The starting design is an antibody Fv modelled against an acyl carrier protein from Burkholderiaceae. None of these binders has been made or assayed; structures and outcomes alike are computed.

Target: MADREFIDAFAALLEVPAERITDSFVMAEEAVWDSLAFLSTIALIDTHYQRVVDPVAIQSVVTFGELKRLIHAVEV

Starting design: VH: EVQLVESGGGVVQPGGSLRLSCAASGFDFNMYDMSWIRQAPGKGLEWVSGIEVVLGKTYYRDSVKGRFTISRDNSRKTLYLQMNSLRAEDTAVYYCAREDIEIGTGRWLDYWGQGTTVTVSS VL: DIVMTQTPLSLPVTPGEPASISCRSNQDLLRPFGSNSLEWYLQKPGQSPRLLIYKASNRASGVPDRFSGSGAGTDFTLRISRVEAEDVGVYYCMQSKRTPFTFGQGTKVDIK

Structure prediction before any mutation:
């Protein structure tokens, strides 16, 4: 499933255990959540979902659950 | 042709304030994170502060938190460091540097200015 | 904070001979996609620092191929295959994985 592969890669990017990447996970609370992590996440979304999310839209995302909803909303 | 030119250094008494500027040219300033690094006389390099473009986050070494404020003006292509409550140990040459990013793999300080000297003495 | 330790702190060299500088981190500098967040800088006398090596092993633009970087994780090496007189100065490693970015103490390379 693309979501599972994405969660594993995202957890690796942030250097946290994958079980922490739940819908309530707050990216901005992680010290590693910086420009590199942010831009790398956009590239990772493209790799796993073949979608390019708007960076402005991602800036307003607080939780991983919100991130997932944003990713899946781009499809339309 | 990337150029970074620091200014605003000088001699100040302890407890005083200075504002450093870093004028950027030869690249799209709006696309790059920036850092300040300092070097006390006869000592090594010490990263002081950084500012991001995309997330707008600012970062400080612990010894300057609450006293120093990094900011940028993208329309003027200028990075700033406001230094308040200055101490003798803040005496150093202050460099600005551009951060380059390779998505997924890393970041580094690829261009440095010539430095501006701050002396805090009683 | 990630602590960077350089050895030696002073390195007298003979032109034409190889030189090596060691940099050790108290934390793993490996990023998730296999790159190491370790840079090398040279500060020549009277000059500002200049980037030599990024991501442990990549030479920056305009850096001669006698400079090479190696290592991974916590142990890194800068090697100069044949030292030239213009290579004198202070060499610093820096980790760029976590803020605050931190430098080694510097290695002063000087001609014997």
């Amino acid at each position: 499933m693309a979501d599972r592969e994405f969660i594993d890669a995202f957890a690796a990017l942030l250097e946290v255990p994958a079980e922490r990447i739940t819908d309530s996970f707050v990216m901005a609370e992680e010290a590693v959540w910086d420009s590199l992590a942010f831009l790398s996440t956009i590239a990772l979304i493209d790799t796993h979902y073949q979608r390019v999310v708007d960076p402005v839209a991602i800036q307003s995302v607080v939780t991983f659950g919100e991130l997932k909803r944003l990713i899946h909303a781009v499809e339309v | 042709e990337v150029q970074l030119v620091e200014s605003g250094g000088g001699v100040v008494q302890p407890g005083g304030s200075l504002r450093l500027s870093c004028a950027a040219s030869g690249f799209d300033f709006n696309m790059y994170d920036m850092s300040w690094i300092r070097q006390a006389p006869g000592k090594g390099l010490e990263w002081v502060s950084g500012i991001e473009v995309v997330l707008g986050k600012t970062y400080y070494r612990d010894s300057v938190k609450g006293r120093f404020t990094i900011s940028r003006d993208n329309s003027r292509k200028t990075l700033y460091l406001q230094m308040n409550s200055l101490r003798a140990e803040d005496t150093a040459v202050y460099y600005c540097a551009r951060e380059d990013i390779e998505i997924g793999t890393g970041r580094w300080l690829d261009y440095w200015g010539q430095g501006t000297t701050v002396t805090v003495s009683s | 904070d990630i602590v960077m330790t350089q050895t030696p702190l002073s390195l007298p060299v003979t032109p034409g001979e190889p030189a090596s500088i060691s940099c050790r981190s108290n934390q793993d500098l490996l990023r998730p996609f296999g790159s190491n967040s370790l840079e090398w800088y040279l500060q020549k006398p009277g000059q500002s620092p200049r980037l030599l090596i990024y991501k442990a092993s990549n030479r920056a633009s305009g850096v001669p191929d006698r400079f090479s970087g190696s290592g991974a994780g916590t142990d890194f090496t800068l090697r100069i295959s044949r030292v030239e007189a213009e290579d004198v100065g202070v060499y610093y490693c820096m980790q760029s994985k976590r803020t605050p970015f931190t430098f080694g103490q510097g290695t002063k390379v000087d001609i014997k």

Numbering runs sequentially along each chain. The heavy-chain CDR-H2 loop sits against target Trp33, Asp34, Ser35 and Phe38, while CDR-H3 lies along the helix bearing target Leu39 and Ser40. The light chain reaches target Ala12, Leu13 and Glu15. This design is our first baseline.

Would heavy-chain Ile101Leu/Gly104Leu leave binding unaffected? No, predicted binding rises greatly. In CDR-H3, Leu101 keeps target Leu39 and trades Ser35 for Leu36. Leu104 preserves glycine's backbone hydrogen bond to target Ser40 and adds a side chain that rests against Ser40 and Leu44. Covering this greasy surface plausibly helps, though the swaps share the credit. Both enter the baseline.

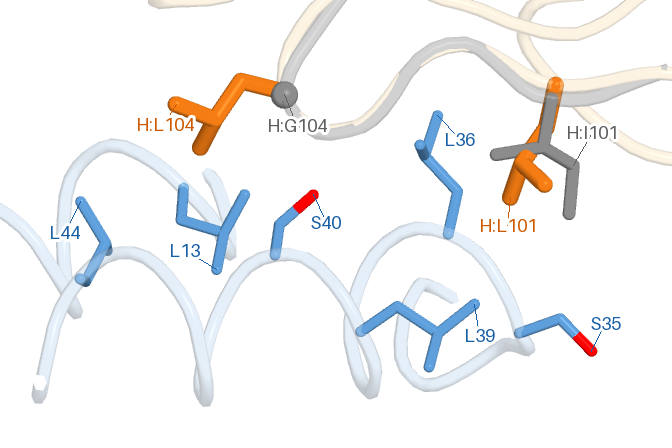
Heavy-chain Ile101Leu/Gly104Leu near target Leu36, Leu39, Ser40 and Leu44, with old side chains gray, new ones orange and target residues blue. Here and below, any dashes link polar atoms that lie close in one sampled model; the discussion ignores those that don't recur across predictions.

Does heavy-chain Gly106Arg with light-chain Phe33Gln raise, lower or preserve binding? It lowers predicted binding sharply. Gly106 only grazed target Leu36, while Phe33, in CDR-L1, lay against target Leu13 and Leu44. The mutant cannot be placed reliably, so its contacts are unknown. Losing an aromatic ring between leucines could hurt, as could crowding by arginine. The baseline stays.

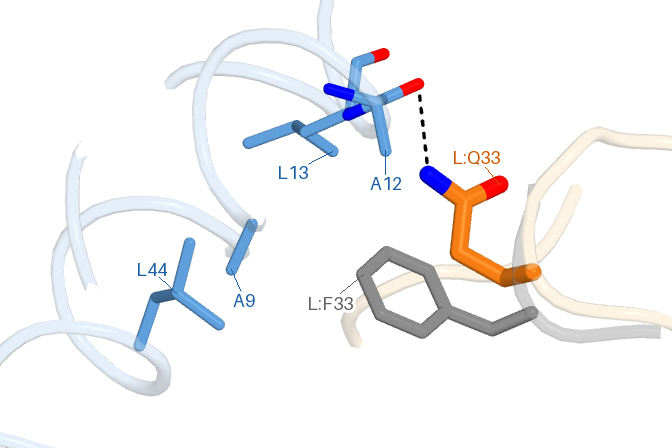
Light-chain Phe33Gln with target Ala9, Ala12, Leu13 and Leu44.

Is heavy-chain Leu101Asn with light-chain Pro32Ala a gain or a loss? A predicted loss, so neither is kept. Polar Asn101 retains target Leu36 but loses Leu39. Ala32 touches only target Ala12, where proline also reached Leu13 and Glu15. Hydrogen bonds rearrange elsewhere, but thinner nonpolar contact seems the likelier cause.

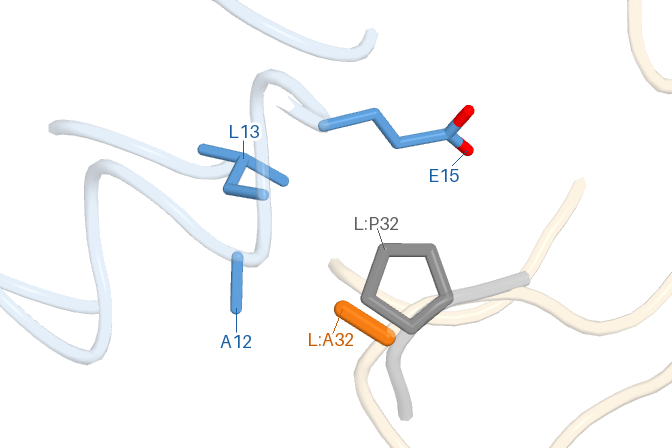
Light-chain Pro32Ala with target Ala12, Leu13 and Glu15.

Which binds more strongly, the baseline or heavy-chain Val54Tyr with light-chain Arg98Gly? The mutant is predicted to be stronger. In CDR-H2, Tyr54 keeps valine's contact with target Phe38 and its backbone hydrogen bond to Gln59, and the larger ring also reaches Leu39. Gly98, in CDR-L3, gives up a salt bridge to target Glu15, which appears dispensable with light-chain Lys97 still pairing there. Both swaps carry forward.

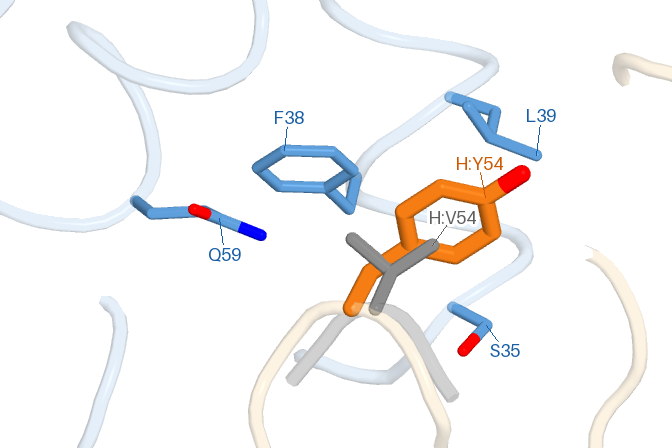
Heavy-chain Val54Tyr with target Ser35, Phe38, Leu39 and Gln59.

Is the binder improved by heavy-chain Leu55Lys with light-chain Lys97His? No, modelled binding worsens greatly. Leu55 nestled against target Trp33, Asp34 and Phe38; lysine abandons them for Gln59, and neighboring Tyr54 loses target Leu39. His97 reduces the salt bridge with target Glu15 to a hydrogen bond. Either the uncovered aromatics or the lost charge pair could be responsible. The baseline stands.

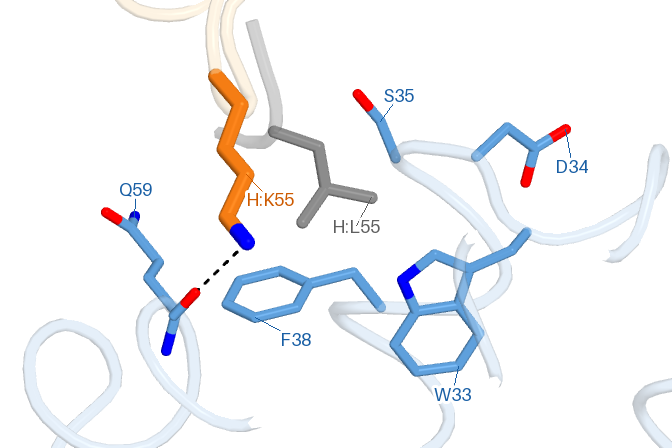
Heavy-chain Leu55Lys with target Trp33, Asp34, Phe38 and Gln59.

How would you categorise heavy-chain Tyr54Val/Leu104Gly: enhancing, reducing or neutral? Strongly affinity-reducing, by prediction, and it is set aside. Both positions return to their starting residues. The backbone hydrogen bonds to target Gln59 and Ser40 survive, but Val54 misses Leu39 and Gly104 has nothing to lay against Leu44. This suggests that the larger side chains matter, at least as a pair.

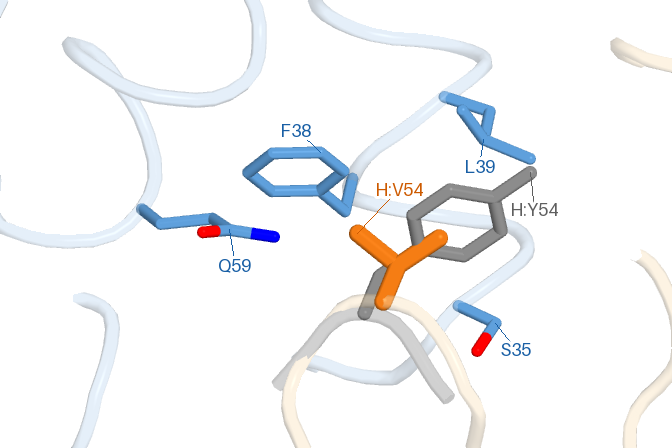
Heavy-chain Tyr54Val with target Ser35, Phe38, Leu39 and Gln59.

Would binding be unchanged by heavy-chain Leu104Val with light-chain Arg31Pro? No, it is expected to drop steeply. Valine still meets target Ser40 but falls short of Leu44, so being hydrophobic may not suffice without reach. Pro31 loses only a faint contact with target Leu36, yet might reshape CDR-L1, since light-chain Pro32 slips off target Ala12. Neither swap is kept.

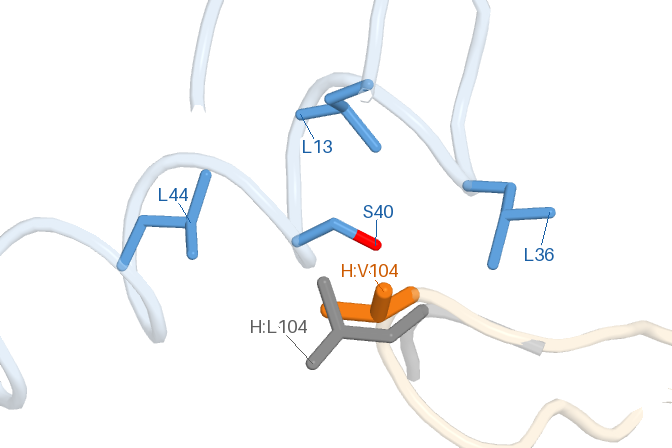
Heavy-chain Leu104Val with target Leu13, Leu36, Ser40 and Leu44.

Will heavy-chain Leu55Trp with light-chain Lys97Arg raise binding, lower it or preserve it? The prediction is that it lowers it, leaving the baseline in place. Arg97 maintains the salt bridge to target Glu15. Trp55 still contacts target Trp33 and Phe38 but exchanges Asp34 for Gln59. With the charge pair intact, suspicion falls on the bulky ring, which may fit less neatly than leucine.

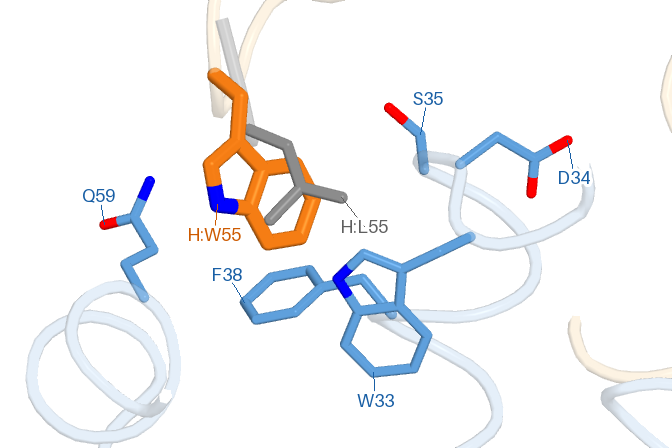
Heavy-chain Leu55Trp with target Trp33, Asp34, Phe38 and Gln59.

In your view, is heavy-chain Glu52Gly with light-chain Thr99Ser a gain or a loss? A gain, according to the prediction. Glu52 hydrogen-bonded to the backbone of target Ser35, but held its negative charge close to target Asp34. Glycine gives up the bond and removes the clash of charges. Heavy-chain Tyr54 now touches target Ser35, and heavy-chain Lys57 gains hydrogen bonds to the backbone of target Ala28 and Glu30. Neither residue at light-chain 99 makes lasting contact, so relieved repulsion is the likelier explanation. Both swaps join the baseline.

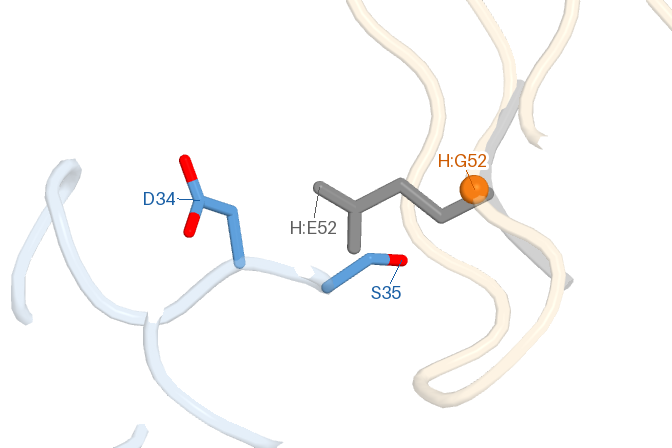
Heavy-chain Glu52Gly with target Asp34 and Ser35.

How does heavy-chain Tyr59Lys/Leu104Arg rank against the baseline? The baseline is predicted to bind more strongly and is retained. Tyr59 merely brushed target Trp33 and Asp34, whereas lysine forms a salt bridge with Asp34. Arg104 reaches target Leu44 and hydrogen-bonds to Thr47, but keeps only the backbone bond at Ser40. The new polar contacts perhaps cannot repay the loss of leucine's close, uncharged fit.

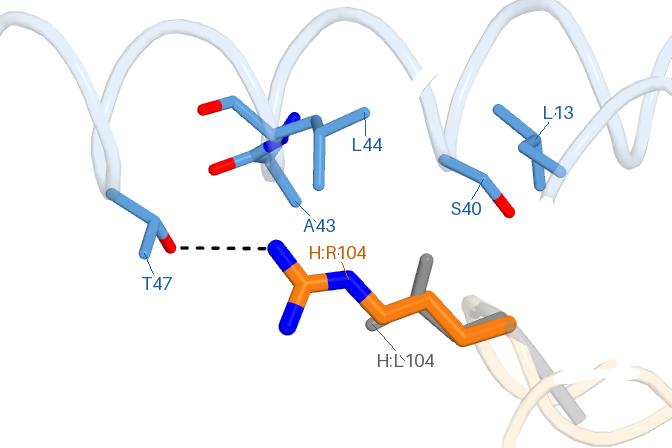
Heavy-chain Leu104Arg with target Ser40, Ala43, Leu44 and Thr47.

Does heavy-chain Leu104Ser with light-chain Pro32Tyr improve the binder? It appears not; predicted binding worsens. Small, polar Ser104 holds the backbone bond to target Ser40 but no longer covers Ser40 or Leu44. Tyr32 touches only target Ala12, and light-chain Phe33 also loses target Leu13. Nonpolar contact shrinks on both chains, so either swap could be at fault, and both are dropped.

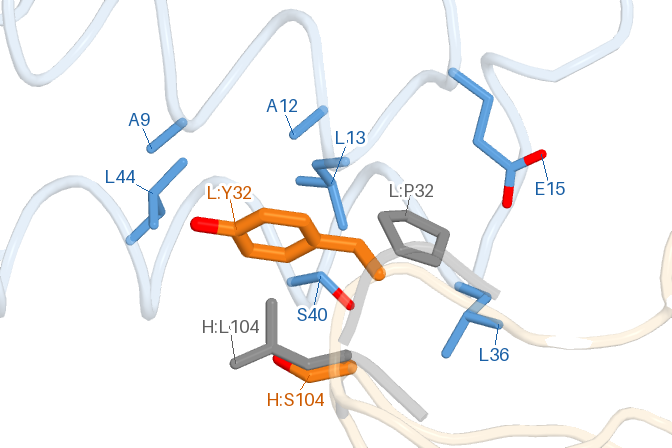
Light-chain Pro32Tyr and heavy-chain Leu104Ser with target Ala12, Leu13, Glu15, Ser40 and Leu44.

Is heavy-chain Tyr54Arg/Leu101Met affinity-enhancing, affinity-reducing or neutral? Affinity-reducing, as computed, so the baseline holds. Arg54 touches the same target residues as tyrosine, though a charged chain may suit Phe38 and Leu39 less well than a ring. Met101 keeps target Ser35 and Leu36 but loses Leu39, just as asparagine did.

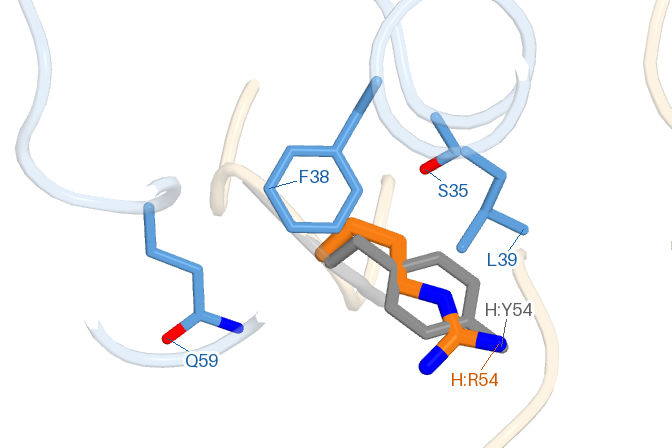
Heavy-chain Tyr54Arg with target Ser35, Phe38, Leu39 and Gln59.

Is it true that heavy-chain Ile103Phe with light-chain Arg31Pro makes no difference? No, predicted binding falls. In CDR-H3, Phe103 keeps target Leu39 but shifts from Ser40 to Ala43, and Pro31 again loses the light touch on Leu36. Nonpolar contacts grow elsewhere, while heavy-chain Lys57 loses its bond to target Ala28. These mixed changes offer no clear explanation. Neither swap carries forward.

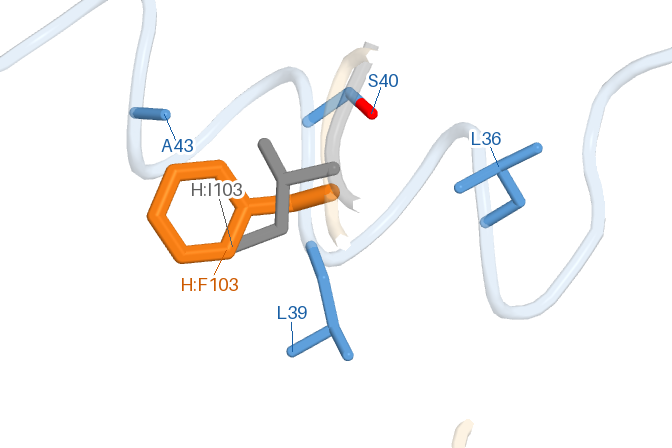
Heavy-chain Ile103Phe with target Leu36, Leu39, Ser40 and Ala43.

Is binding raised, lowered or preserved by heavy-chain Gly106Asn with light-chain Pro32Tyr? Roughly preserved, in the prediction, and the baseline stays. Asn106 skims target Leu36 as glycine did. Tyr32 keeps target Ala12, loses Leu13 and makes a backbone hydrogen bond to Glu15. Since tyrosine is tolerated here, Leu104Ser looks the likelier cause of the earlier loss with Pro32Tyr.

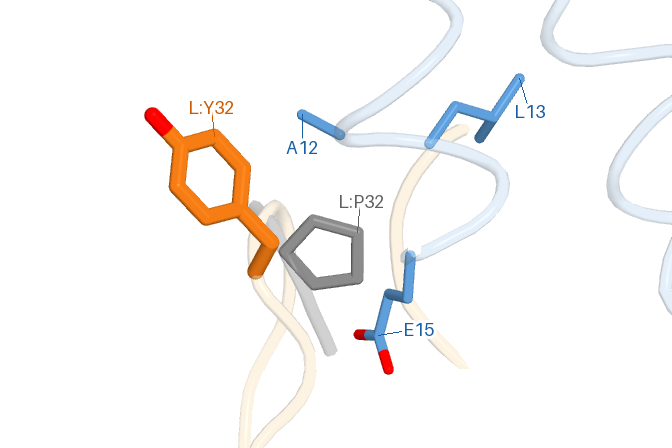
Light-chain Pro32Tyr with target Ala12, Leu13 and Glu15.

Would you call heavy-chain Ile103Leu with light-chain Lys97Gly a gain or a loss? A predicted loss, so it is not adopted. Leu103 keeps target Leu39 but, like phenylalanine, loses Ser40. Gly97 forfeits the salt bridge to target Glu15, although light-chain Arg31 forms one instead. Isoleucine's shape, lysine's placement or both may matter.

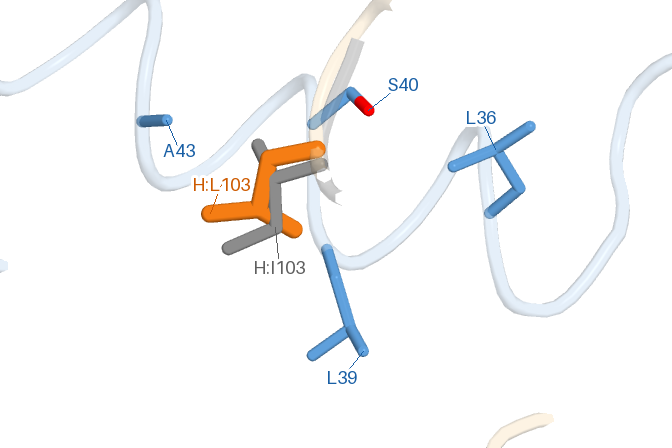
Heavy-chain Ile103Leu with target Leu36, Leu39, Ser40 and Ala43.

The best design overall carries heavy-chain Glu52Gly/Val54Tyr/Ile101Leu/Gly104Leu and light-chain Arg98Gly/Thr99Ser. It is predicted to bind far better than the start, with moderate confidence in the modelled interface.

Final design: VH: EVQLVESGGGVVQPGGSLRLSCAASGFDFNMYDMSWIRQAPGKGLEWVSGIGVYLGKTYYRDSVKGRFTISRDNSRKTLYLQMNSLRAEDTAVYYCAREDLEILTGRWLDYWGQGTTVTVSS VL: DIVMTQTPLSLPVTPGEPASISCRSNQDLLRPFGSNSLEWYLQKPGQSPRLLIYKASNRASGVPDRFSGSGAGTDFTLRISRVEAEDVGVYYCMQSKGSPFTFGQGTKVDIK

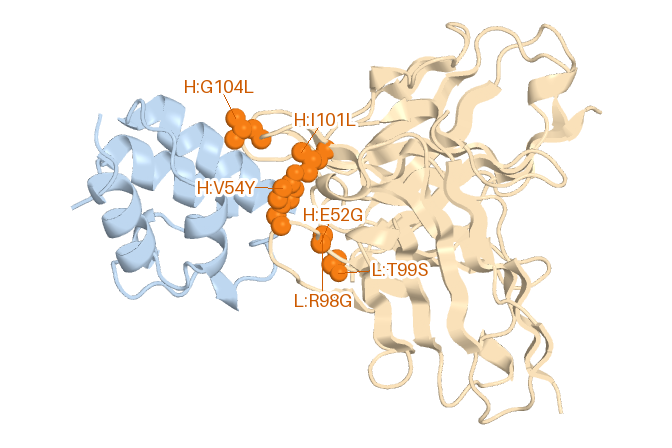
The final complex, with the target pale blue, the binder pale orange and side chains that differ from the start as orange spheres.

What, then, does this target want? Because the swaps came in pairs, single-position preferences remain inferences, but the predictions favor well-fitted hydrophobic side chains along the target helix from Ser35 to Leu44. The evidence is strongest for heavy-chain Leu104, which spans target Ser40 and Leu44; mutants with glycine, valine, serine or arginine there all fare worse. Heavy-chain Leu101, Ile103 and aromatic Tyr54 gather around target Leu39, heavy-chain Leu55 covers target Trp33 and Phe38, and light-chain Phe33 meets target Leu13.

Around that core, the favored design pairs heavy-chain Arg107 with target Asp34 and light-chain Lys97 with target Glu15, while heavy-chain Asp33 and Lys57 supply hydrogen bonds. Light-chain 32 and 98 appear more forgiving. The predictions advise against an acid at heavy-chain 52 beside target Asp34, charged or polar replacements in the hydrophobic core, extra bulk at heavy-chain 55 or 103, and possibly proline at light-chain 31.